The binder covers a patch of mixed charged and nonpolar side chains on the molybdopterin synthase sulfur carrier subunit from Gammaproteobacteria. The patch takes in two helical stretches, neighbouring loops and part of a strand. All structures here are computed, and the effect of each substitution is inferred from the modelled interface, not measured.

Target: MIKVLFFAQVRELLGTDSLTLDPRGLTTVEAVRQQLIARGDRWALALEEGKLLAAVNQTLTSFDHPLVSGDEVAFFPPVTGG

Starting antibody Fv: VH: EVQLVQSGAEVKKPGASVKVSCKASGYTLTGVFIYWVRQAPGQGLEWIGEIYTDDSNTNFNEKFKSRATLTVDTSTSTAYLELSSLRSEDTAVYYCARVGRDTYWGQGTLVTVSS VL: DIQMTQSPSSLSASVGDRVTITCKASQNIRHLVAWFQQKPGKAPKGLIRSTNILLSGVPSRFSGSGSGTDFTLTISSLQPEDFATYYCQQDYPVPLTFGQGTKVEIK

The predicted pose of the binder on its target:
Amino acid sequence: MIKVLFFAQVRELLGTDSLTLDPRGLTTVEAVRQQLIARGDRWALALEEGKLLAAVNQTLTSFDHPLVSGDEVAFFPPVTGG
Amino acid sequence: EVQLVQSGAEVKKPGASVKVSCKASGYTLTGVFIYWVRQAPGQGLEWIGEIYTDDSNTNFNEKFKSRATLTVDTSTSTAYLELSSLRSEDTAVYYCARVGRDTYWGQGTLVTVSS
Amino acid sequence: DIQMTQSPSSLSASVGDRVTITCKASQNIRHLVAWFQQKPGKAPKGLIRSTNILLSGVPSRFSGSGSGTDFTLTISSLQPEDFATYYCQQDYPVPLTFGQGTKVEIK
């Protein structure tokens, strides 16, 4: 299983803080993002590439980063400063 | 051609529960959101919540969260709304909608709550 | 919760008229507005999603525009079957909310 976490505005827009996904076909962070954006327009906006960051097992990473079963992927916006 | 057919009208007493069904025909109920929306007599539309058919991930309007349950049975292509602890202000037409690239609405189910 | 305010609440028009209905959100909702049509005693019917994407089978006389907080539904040449109530809906944050409706009546 792959656990997906959502934080800050991403969580608020989606209305959920986590999901658990079947790892079949989810070989990279980008594969996870693509599966989730296909859910609908709100999901596509919340997870649009230009302003989205990802971490795997609490380490900031690129969307190319490979995944294995048991991994935890987090999606969140960049920190906005004052 | 997608059609959503809802269960028939219900008359309930305060404190009871109601379960409204929403059966899809023409397509399988997969890879979409099902919204539940109600419309009190002479009023506008109020969103109750949503469920994603493939993993049952749900979001609710907080107003309903403690009393509403959304489920999907993919083998019968049927979605359900159950609303408990009914009050007279719950009297409304309850709609399901299949939301994806296109949006399709059920015909509505009148639920009347009266003593 | 995001409030969606439609104007006007009702209007009278003749067949062939250009009709515009506006919807204002209480905060920025990007492009996530849908429009619905409802005739008396019938379920709503989807017209537009994501501001300007027409749903299948919707006549091209319907169009949508806007972004941020201000959105418009336009019917370029009103037809007899277009007399109905129209609702906007935001799909930005939960809970999803609807405008109060705009009734379009025969003049």

H: and L: mark the antibody's heavy and light chains, each numbered sequentially, and residues without a prefix are the target's. Each variant is made from and compared with the reference, the best design so far.

## Variant 1

L:Leu32 rests against Asp41, Arg42 and Leu45, and L:Asp91 forms a salt bridge with Arg42. What does L:p.Leu32Ile/L:p.Asp91Arg do?

The variant is predicted to bind much more weakly, with no reliable placement on the target. An arginine facing Arg42 probably turns attraction into repulsion, though the isoleucine may contribute.

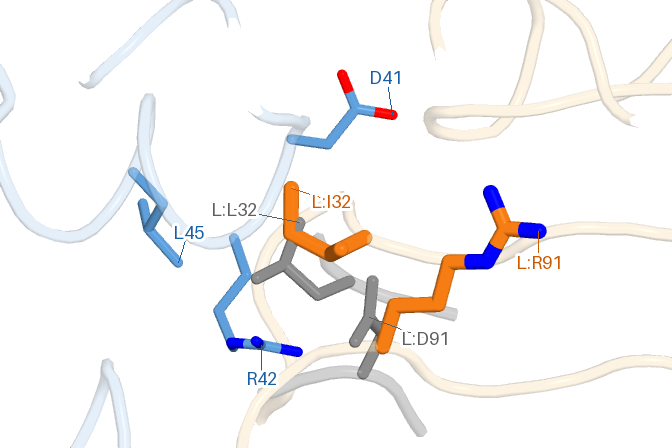
L:p.Leu32Ile/L:p.Asp91Arg near Asp41, Arg42 and Leu45, with old side chains gray, new ones orange and target residues blue. Each close-up shows one of several predicted models, with close polar atoms joined by dashes; the text follows the consensus of the predictions, so the two can differ.

## Variant 2

L:Pro93, in CDR-L3, only grazes Glu12 and Leu13. How does L:p.Pro93Lys fare?

It is predicted to bind more tightly and becomes the reference. The lysine forms a salt bridge with Glu12, which likely outweighs a new close approach between the like charges of L:Asp91 and Asp41.

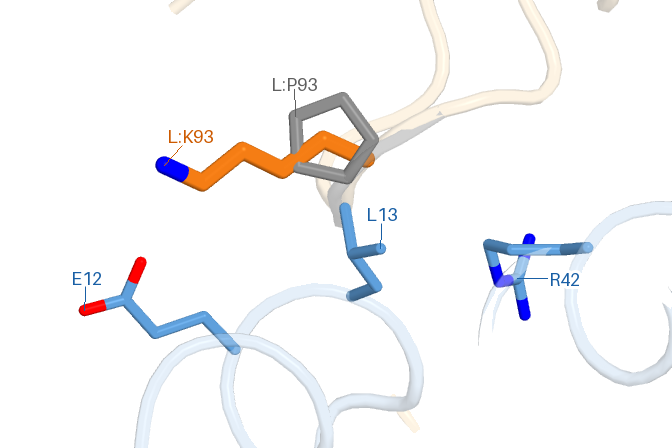
L:p.Pro93Lys near Glu12, Leu13 and Arg42.

## Variant 3

In CDR-H2, H:Asn57 hydrogen-bonds to Thr16 and touches Leu19, while H:Asn59 bonds to the Leu14 backbone and touches Gly15. What follows from H:p.Asn57Leu/H:p.Asn59Ile?

Predicted binding is tighter, and both substitutions are carried forward. H:Leu57 lies against Thr16, Leu19 and Trp43, and H:Ile59 against Gly15 and Thr16. Nearby, L:Val94 gains contact with Gly15 and L:Leu96 with Arg42. Burying nonpolar surface seems worth more here than the lost hydrogen bonds.

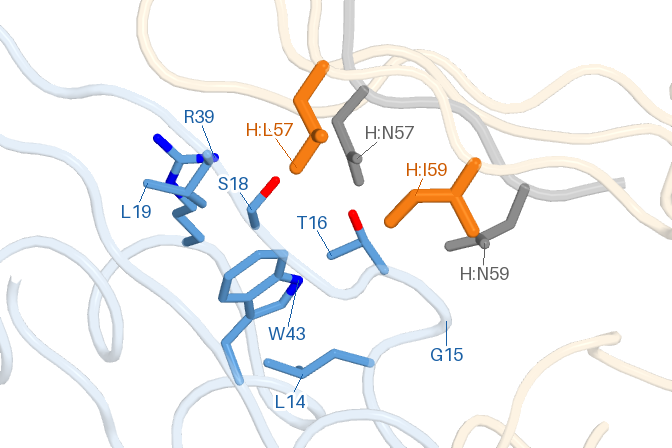
H:p.Asn57Leu/H:p.Asn59Ile near Leu14, Gly15, Thr16, Leu19 and Trp43.

## Variant 4

H:Leu57 covers Thr16, Leu19 and Trp43, and L:Tyr92 covers Leu13 and Leu45. What happens with H:p.Leu57Gln/L:p.Tyr92Asn?

This pair is predicted to bind far more weakly. The glutamine hydrogen-bonds to Thr16 and the Ser18 backbone but leaves Trp43, the asparagine hardly reaches the leucines, and L:Arg30 loses its salt bridge with Glu48. Polar amides probably make poor covers for these nonpolar side chains.

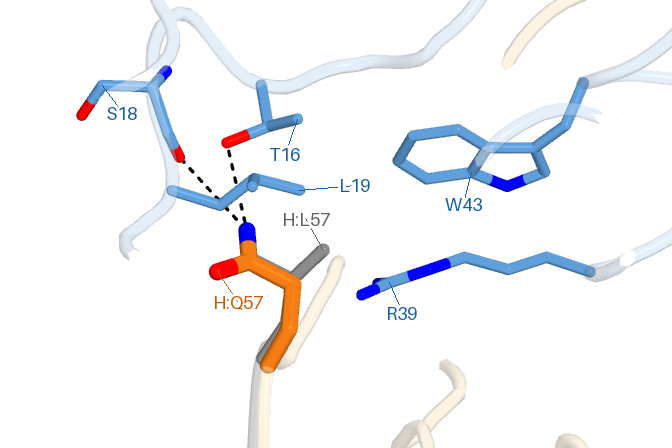
H:p.Leu57Gln near Thr16, Ser18, Leu19 and Trp43.

## Variant 5

H:Phe33 lies on Arg39 and Trp43, and H:Leu57 shares Trp43 while touching Thr16 and Leu19. What is the effect of H:p.Phe33Leu/H:p.Leu57Pro?

Predicted binding is about the same, so the reference stays. Both new residues make only glancing contact, and Arg42 loses L:Asp91 and L:Leu96. However, Trp43 gains a hydrogen bond from H:Glu50 and packing from H:Ile59, which may compensate.

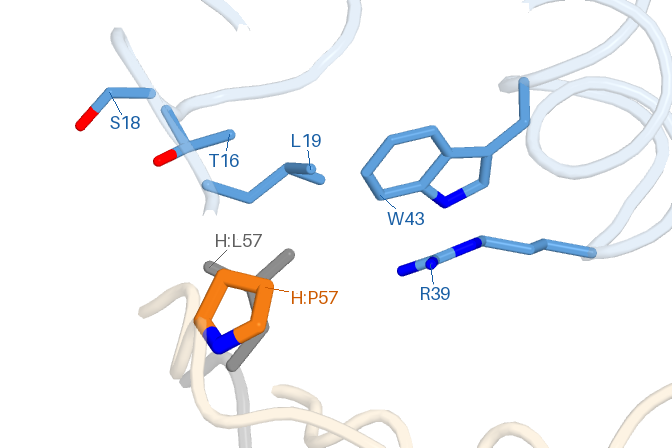
H:p.Leu57Pro near Thr16, Leu19, Arg39 and Trp43.

## Variant 6

H:Thr103, in CDR-H3, has no lasting contact with the target. What does H:p.Thr103Val do?

It leaves predicted binding essentially unchanged and is not kept. The similarly sized valine also stays clear of the target.

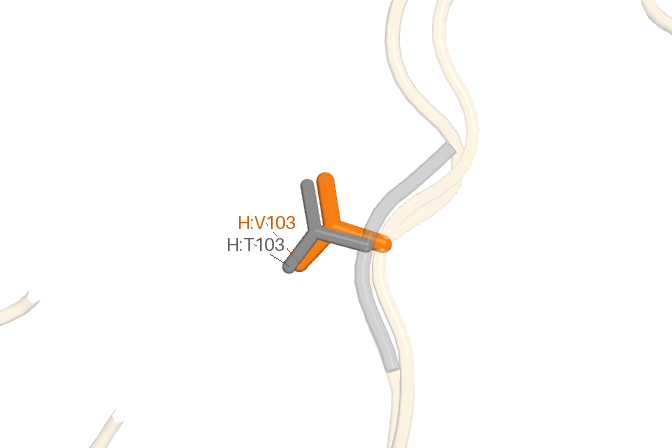
H:p.Thr103Val, with no target residue close enough to draw.

## Variant 7

H:Phe33 touches Arg39 and Trp43, while salt bridges join H:Glu50 to Arg42, L:Arg30 to Glu48 and L:Arg49 to Asp41. How does H:p.Phe33Trp/H:p.Glu50Trp/L:p.Arg30Lys/L:p.Arg49Lys compare?

Much weaker binding is predicted. H:Trp33 bonds to the Arg39 backbone and H:Trp50 leans on Arg42, but the salt bridges at the substituted positions vanish, which is the likely cost. Lysine keeps arginine's charge, yet is shorter and need not reach the same partner.

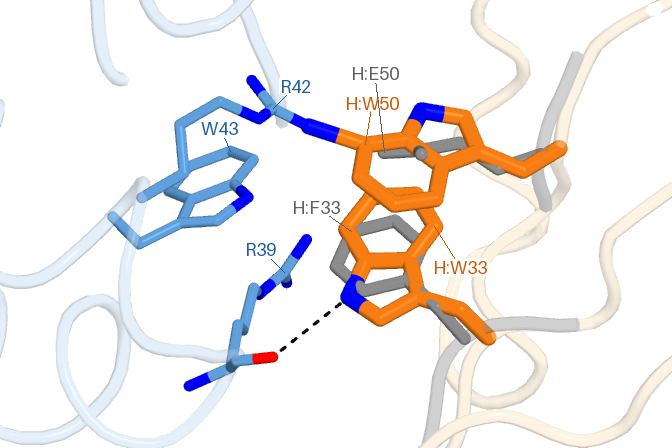
H:p.Phe33Trp/H:p.Glu50Trp near Arg39, Arg42 and Trp43.

## Variant 8

H:Leu57 contacts Thr16, Leu19 and Trp43, and L:Asp91 pairs with Arg42 while lying near Asp41. What comes of H:p.Leu57Ile/L:p.Asp91Gly?

The variant is predicted to bind more weakly. Isoleucine misses Trp43, glycine cannot pair with Arg42, and neighbouring packing thins. Variant 5 tolerates similar losses, so the difference may be that nothing compensates here.

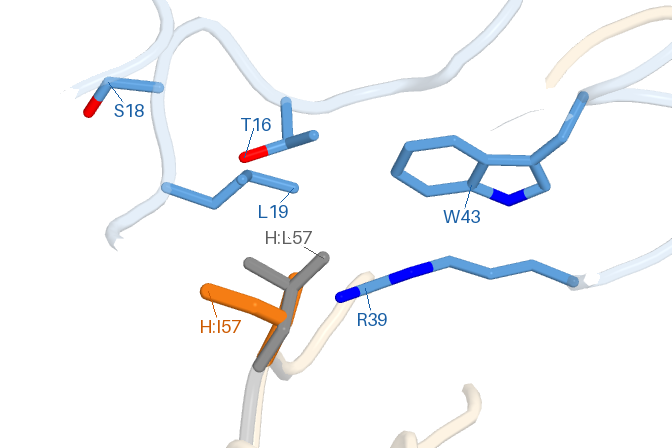
H:p.Leu57Ile near Thr16, Leu19 and Trp43.

## Variant 9

L:Leu32 meets Asp41, Arg42 and Leu45, and L:Leu96 also meets Arg42. What does L:p.Leu32Phe/L:p.Leu96Ala bring?

It is predicted to bind far more weakly. Neither new residue holds Arg42, and L:Arg30 lets go of Leu45 and Glu48. The bulkier ring may disturb that edge of the interface, though the alanine's share is unknown.

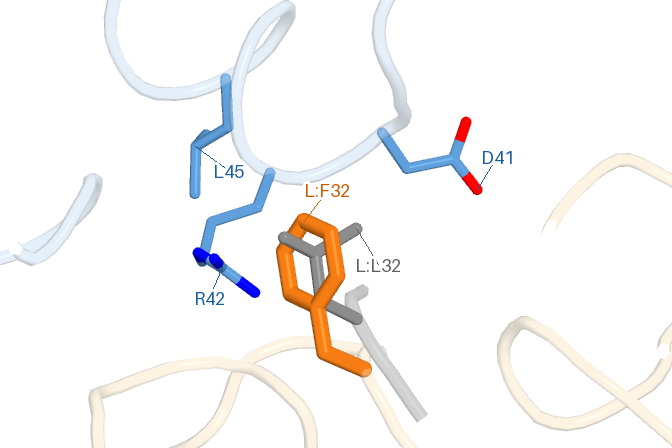
L:p.Leu32Phe near Asp41, Arg42 and Leu45.

## Variant 10

H:Gly31 is clear of the target, H:Phe33 touches Arg39 and Trp43, H:Ile59 touches Gly15 and Thr16, and L:Tyr92 touches Leu13 and Leu45. How does H:p.Gly31Asp/H:p.Phe33Tyr/H:p.Ile59Asn/L:p.Tyr92Leu fare?

Predicted binding is much weaker. The aspartate finds no partner, and the other new residues only skim the surface. H:Tyr52 gains a hydrogen bond to Trp43 and H:Asp54 a salt bridge with Arg39, but these apparently cannot replace the lost packing.

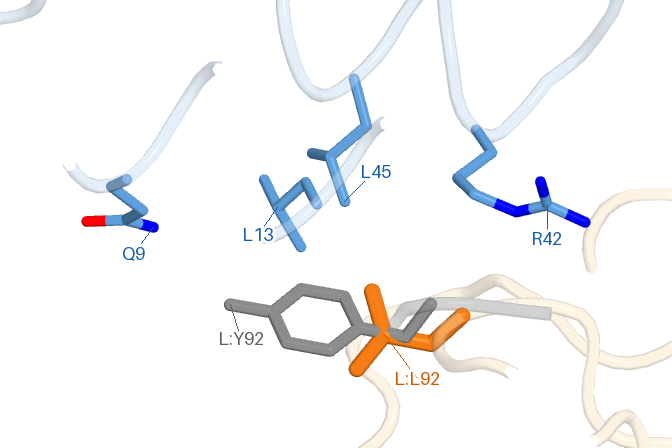
L:p.Tyr92Leu near Gln9, Leu13, Arg42 and Leu45.

## Variant 11

H:Tyr52 rests on Arg39, H:Leu57 and H:Ile59 span Gly15, Thr16, Leu19 and Trp43, and L:Lys93 now lies against Glu12 and Leu13. What happens with H:p.Tyr52Phe/H:p.Leu57His/H:p.Ile59Asn/L:p.Lys93Arg?

The combination is predicted to bind much more weakly. Phenylalanine keeps Arg39, arginine pairs with Glu12, and asparagine bonds to the Leu14 backbone. Histidine misses Trp43, however, and L:Val94 and L:Leu96 lose contact. Undoing the packing gained in variant 3 is a plausible cause.

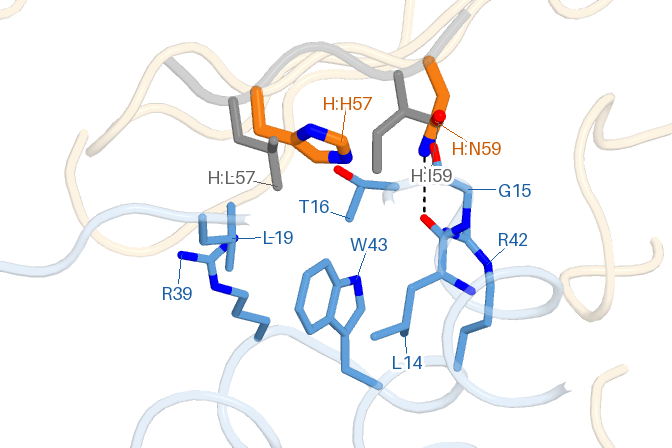
H:p.Leu57His/H:p.Ile59Asn near Leu14, Gly15, Thr16, Leu19 and Trp43.

## Variant 12

H:Glu50 pairs with Arg42, H:Ile59 covers Gly15 and Thr16, and L:Tyr92 and L:Lys93 together cover Glu12, Leu13 and Leu45. What does H:p.Glu50Arg/H:p.Ile59Leu/L:p.Tyr92Gln/L:p.Lys93His do?

Far weaker binding is predicted, and no dependable arrangement of the complex emerges. As in variant 1, a positive charge replaces an acidic partner of Arg42, making repulsion one likely contributor.

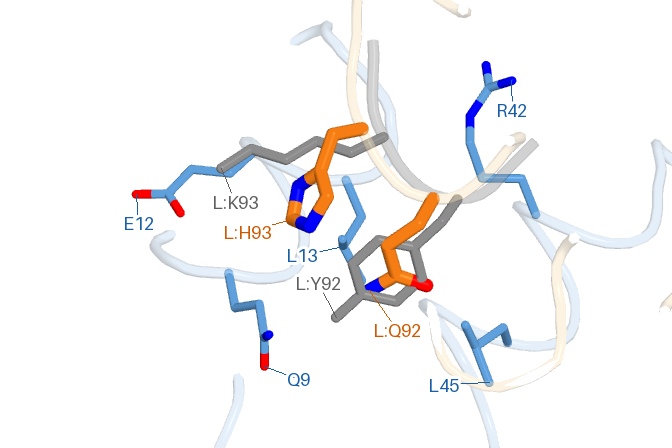
L:p.Tyr92Gln/L:p.Lys93His, laid onto the reference pose, near Glu12, Leu13 and Leu45.

## Variant 13

H:Glu50 pairs with Arg42, and L:Arg30 pairs with Glu48 while resting on Leu45. What is the effect of H:p.Glu50Lys/L:p.Arg30Asp?

This variant is predicted to bind much more weakly, and its position on the target is uncertain. Each substitution would set like charges face to face, so either could be responsible.

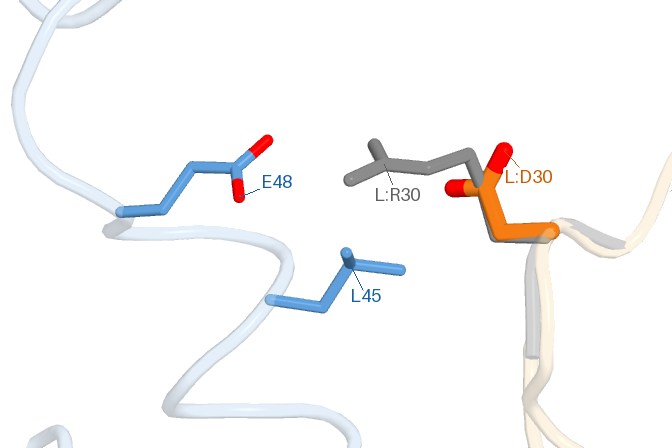
L:p.Arg30Asp, laid onto the reference pose, near Leu45 and Glu48.

## Variant 14

H:Leu57 and H:Ile59 cover Gly15, Thr16, Leu19 and Trp43, L:Asn52 has no regular partner, and L:Leu96 touches Arg42. How does H:p.Leu57Asn/H:p.Ile59Asn/L:p.Asn52Gly/L:p.Leu96Phe compare?

It is predicted to bind far more weakly. H:Asn57 regains the Thr16 hydrogen bond and phenylalanine keeps touching Arg42, but L:Arg30 and L:Asp91 lose their salt bridges. These losses probably add to the cost of reversing variant 3.

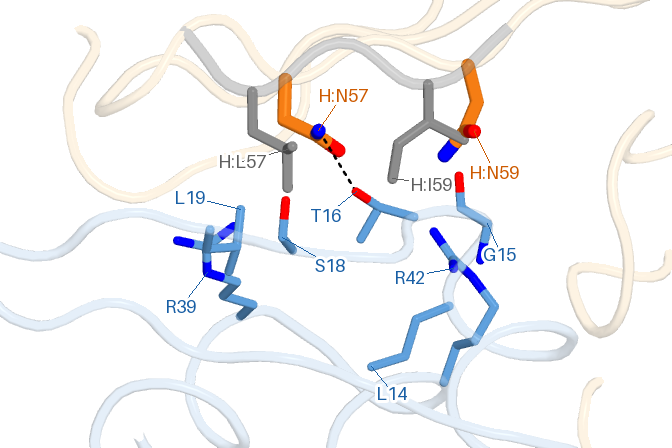
H:p.Leu57Asn/H:p.Ile59Asn near Gly15, Thr16 and Leu19.

## Variant 15

H:Gly31 makes no stable contact, H:Ile59 meets Gly15 and Thr16, and L:Tyr92 and L:Lys93 meet Glu12, Leu13 and Leu45. What follows from H:p.Gly31Tyr/H:p.Ile59Asn/L:p.Tyr92Leu/L:p.Lys93Met?

Predicted binding is weaker. H:Tyr31 finds no partner, H:Asn59 trades packing for a bond to the Leu14 backbone, L:Leu92 holds only Leu13, and L:Met93 leaves Glu12. Thinner coverage is the likely reason, though the contacts do not explain why the drop is milder than in variant 10.

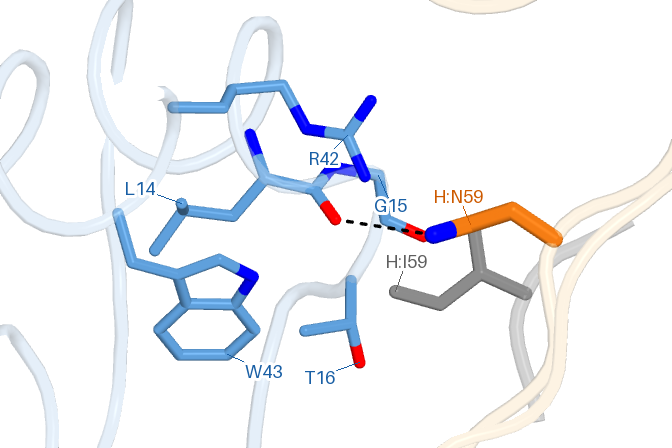
H:p.Ile59Asn near Leu14, Gly15 and Thr16.

## Variant 16

H:Arg101 and H:Thr103 stay clear of the target, L:Ser50 hydrogen-bonds to Asp41, and L:Leu96 touches Arg42. What does H:p.Arg101Lys/H:p.Thr103Val/L:p.Ser50Lys/L:p.Leu96Pro do?

The variant is predicted to bind more tightly and becomes the reference. L:Lys50 lies against Asp41, L:Pro96 only brushes Arg42, and the heavy-chain pair remains out of contact. H:Tyr35 now hydrogen-bonds to Arg42, while L:Val94 forms a backbone-to-backbone hydrogen bond with Leu13 and packs against Leu14. Some packing on Thr16 and Arg42 is lost, but L:Asp91 no longer crowds Asp41.

Proline may reshape CDR-L3 favorably, and lysine suits an acidic neighbour. Neither can be credited alone, and only H:p.Thr103Val has been isolated, with no clear effect.

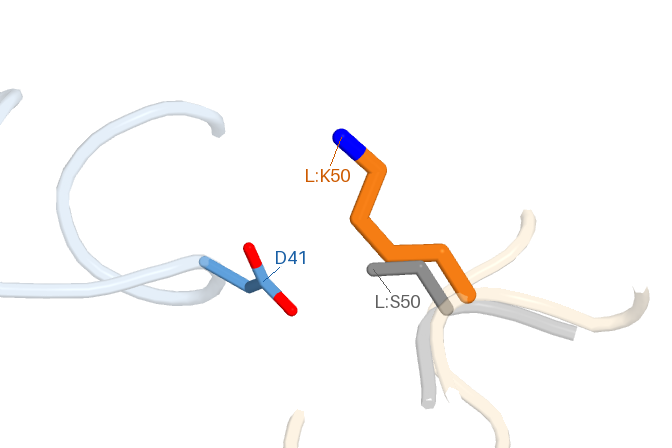
L:p.Ser50Lys near Asp41.

## Variant 17

H:Tyr52 rests on Arg39, and L:Val94 bonds to the Leu13 backbone while touching Leu14, Gly15 and Arg42. How does H:p.Tyr52Asn/L:p.Val94Leu fare?

Much weaker binding is predicted, and the antibody shifts on the target. Asparagine hydrogen-bonds to Arg39 and the Thr20 backbone, but leucine retains only Arg42. H:Tyr35 loses Arg42, H:Asp55 loses its salt bridge with Arg39, and H:Leu57 leaves Trp43. Losing the ring or lengthening the valine probably unseats the fit.

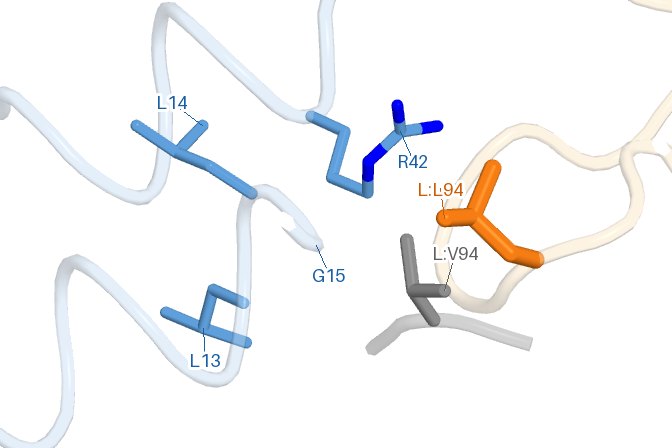
L:p.Val94Leu near Leu13, Leu14, Gly15 and Arg42.

## What the target wants

The best design is variant 16, which is predicted to bind much more tightly than the start and has a confidently modelled interface. It carries H:p.Asn57Leu/H:p.Asn59Ile/H:p.Arg101Lys/H:p.Thr103Val/L:p.Ser50Lys/L:p.Pro93Lys/L:p.Leu96Pro.

Its sequence: VH: EVQLVQSGAEVKKPGASVKVSCKASGYTLTGVFIYWVRQAPGQGLEWIGEIYTDDSLTIFNEKFKSRATLTVDTSTSTAYLELSSLRSEDTAVYYCARVGKDVYWGQGTLVTVSS VL: DIQMTQSPSSLSASVGDRVTITCKASQNIRHLVAWFQQKPGKAPKGLIRKTNILLSGVPSRFSGSGSGTDFTLTISSLQPEDFATYYCQQDYKVPPTFGQGTKVEIK

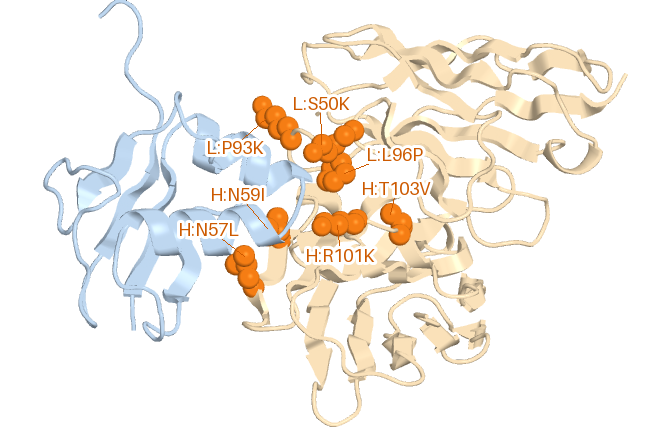
The whole final complex, with the target pale blue, the binder pale orange and side chains that differ from the start as orange spheres.

The predictions favor opposite charges across the interface: acidic H:Glu50 and L:Asp91 at Arg42, H:Asp55 at Arg39, and basic L:Arg30 at Glu48, L:Arg49 and L:Lys50 at Asp41, and L:Lys93 at Glu12. Only L:Lys93 shows a gain on its own, so the other preferences rest on combined substitutions or modelled contacts.

They also favor close nonpolar packing, with H:Ile59 over Gly15 and Thr16, L:Tyr92 and L:Leu32 around Leu45, aromatic H:Tyr52 on Arg39, and compact L:Val94 beside Leu13 and Leu14. H:Leu57 and H:Phe33 suit Trp43, although proline and leucine together are tolerated in their place. H:Tyr35 adds a hydrogen bond to Arg42.

The predictions disfavor positive charges in place of Arg42's acidic partners, breaking the link to Glu48, and giving up nonpolar coverage for polar side chains, even when these add hydrogen bonds.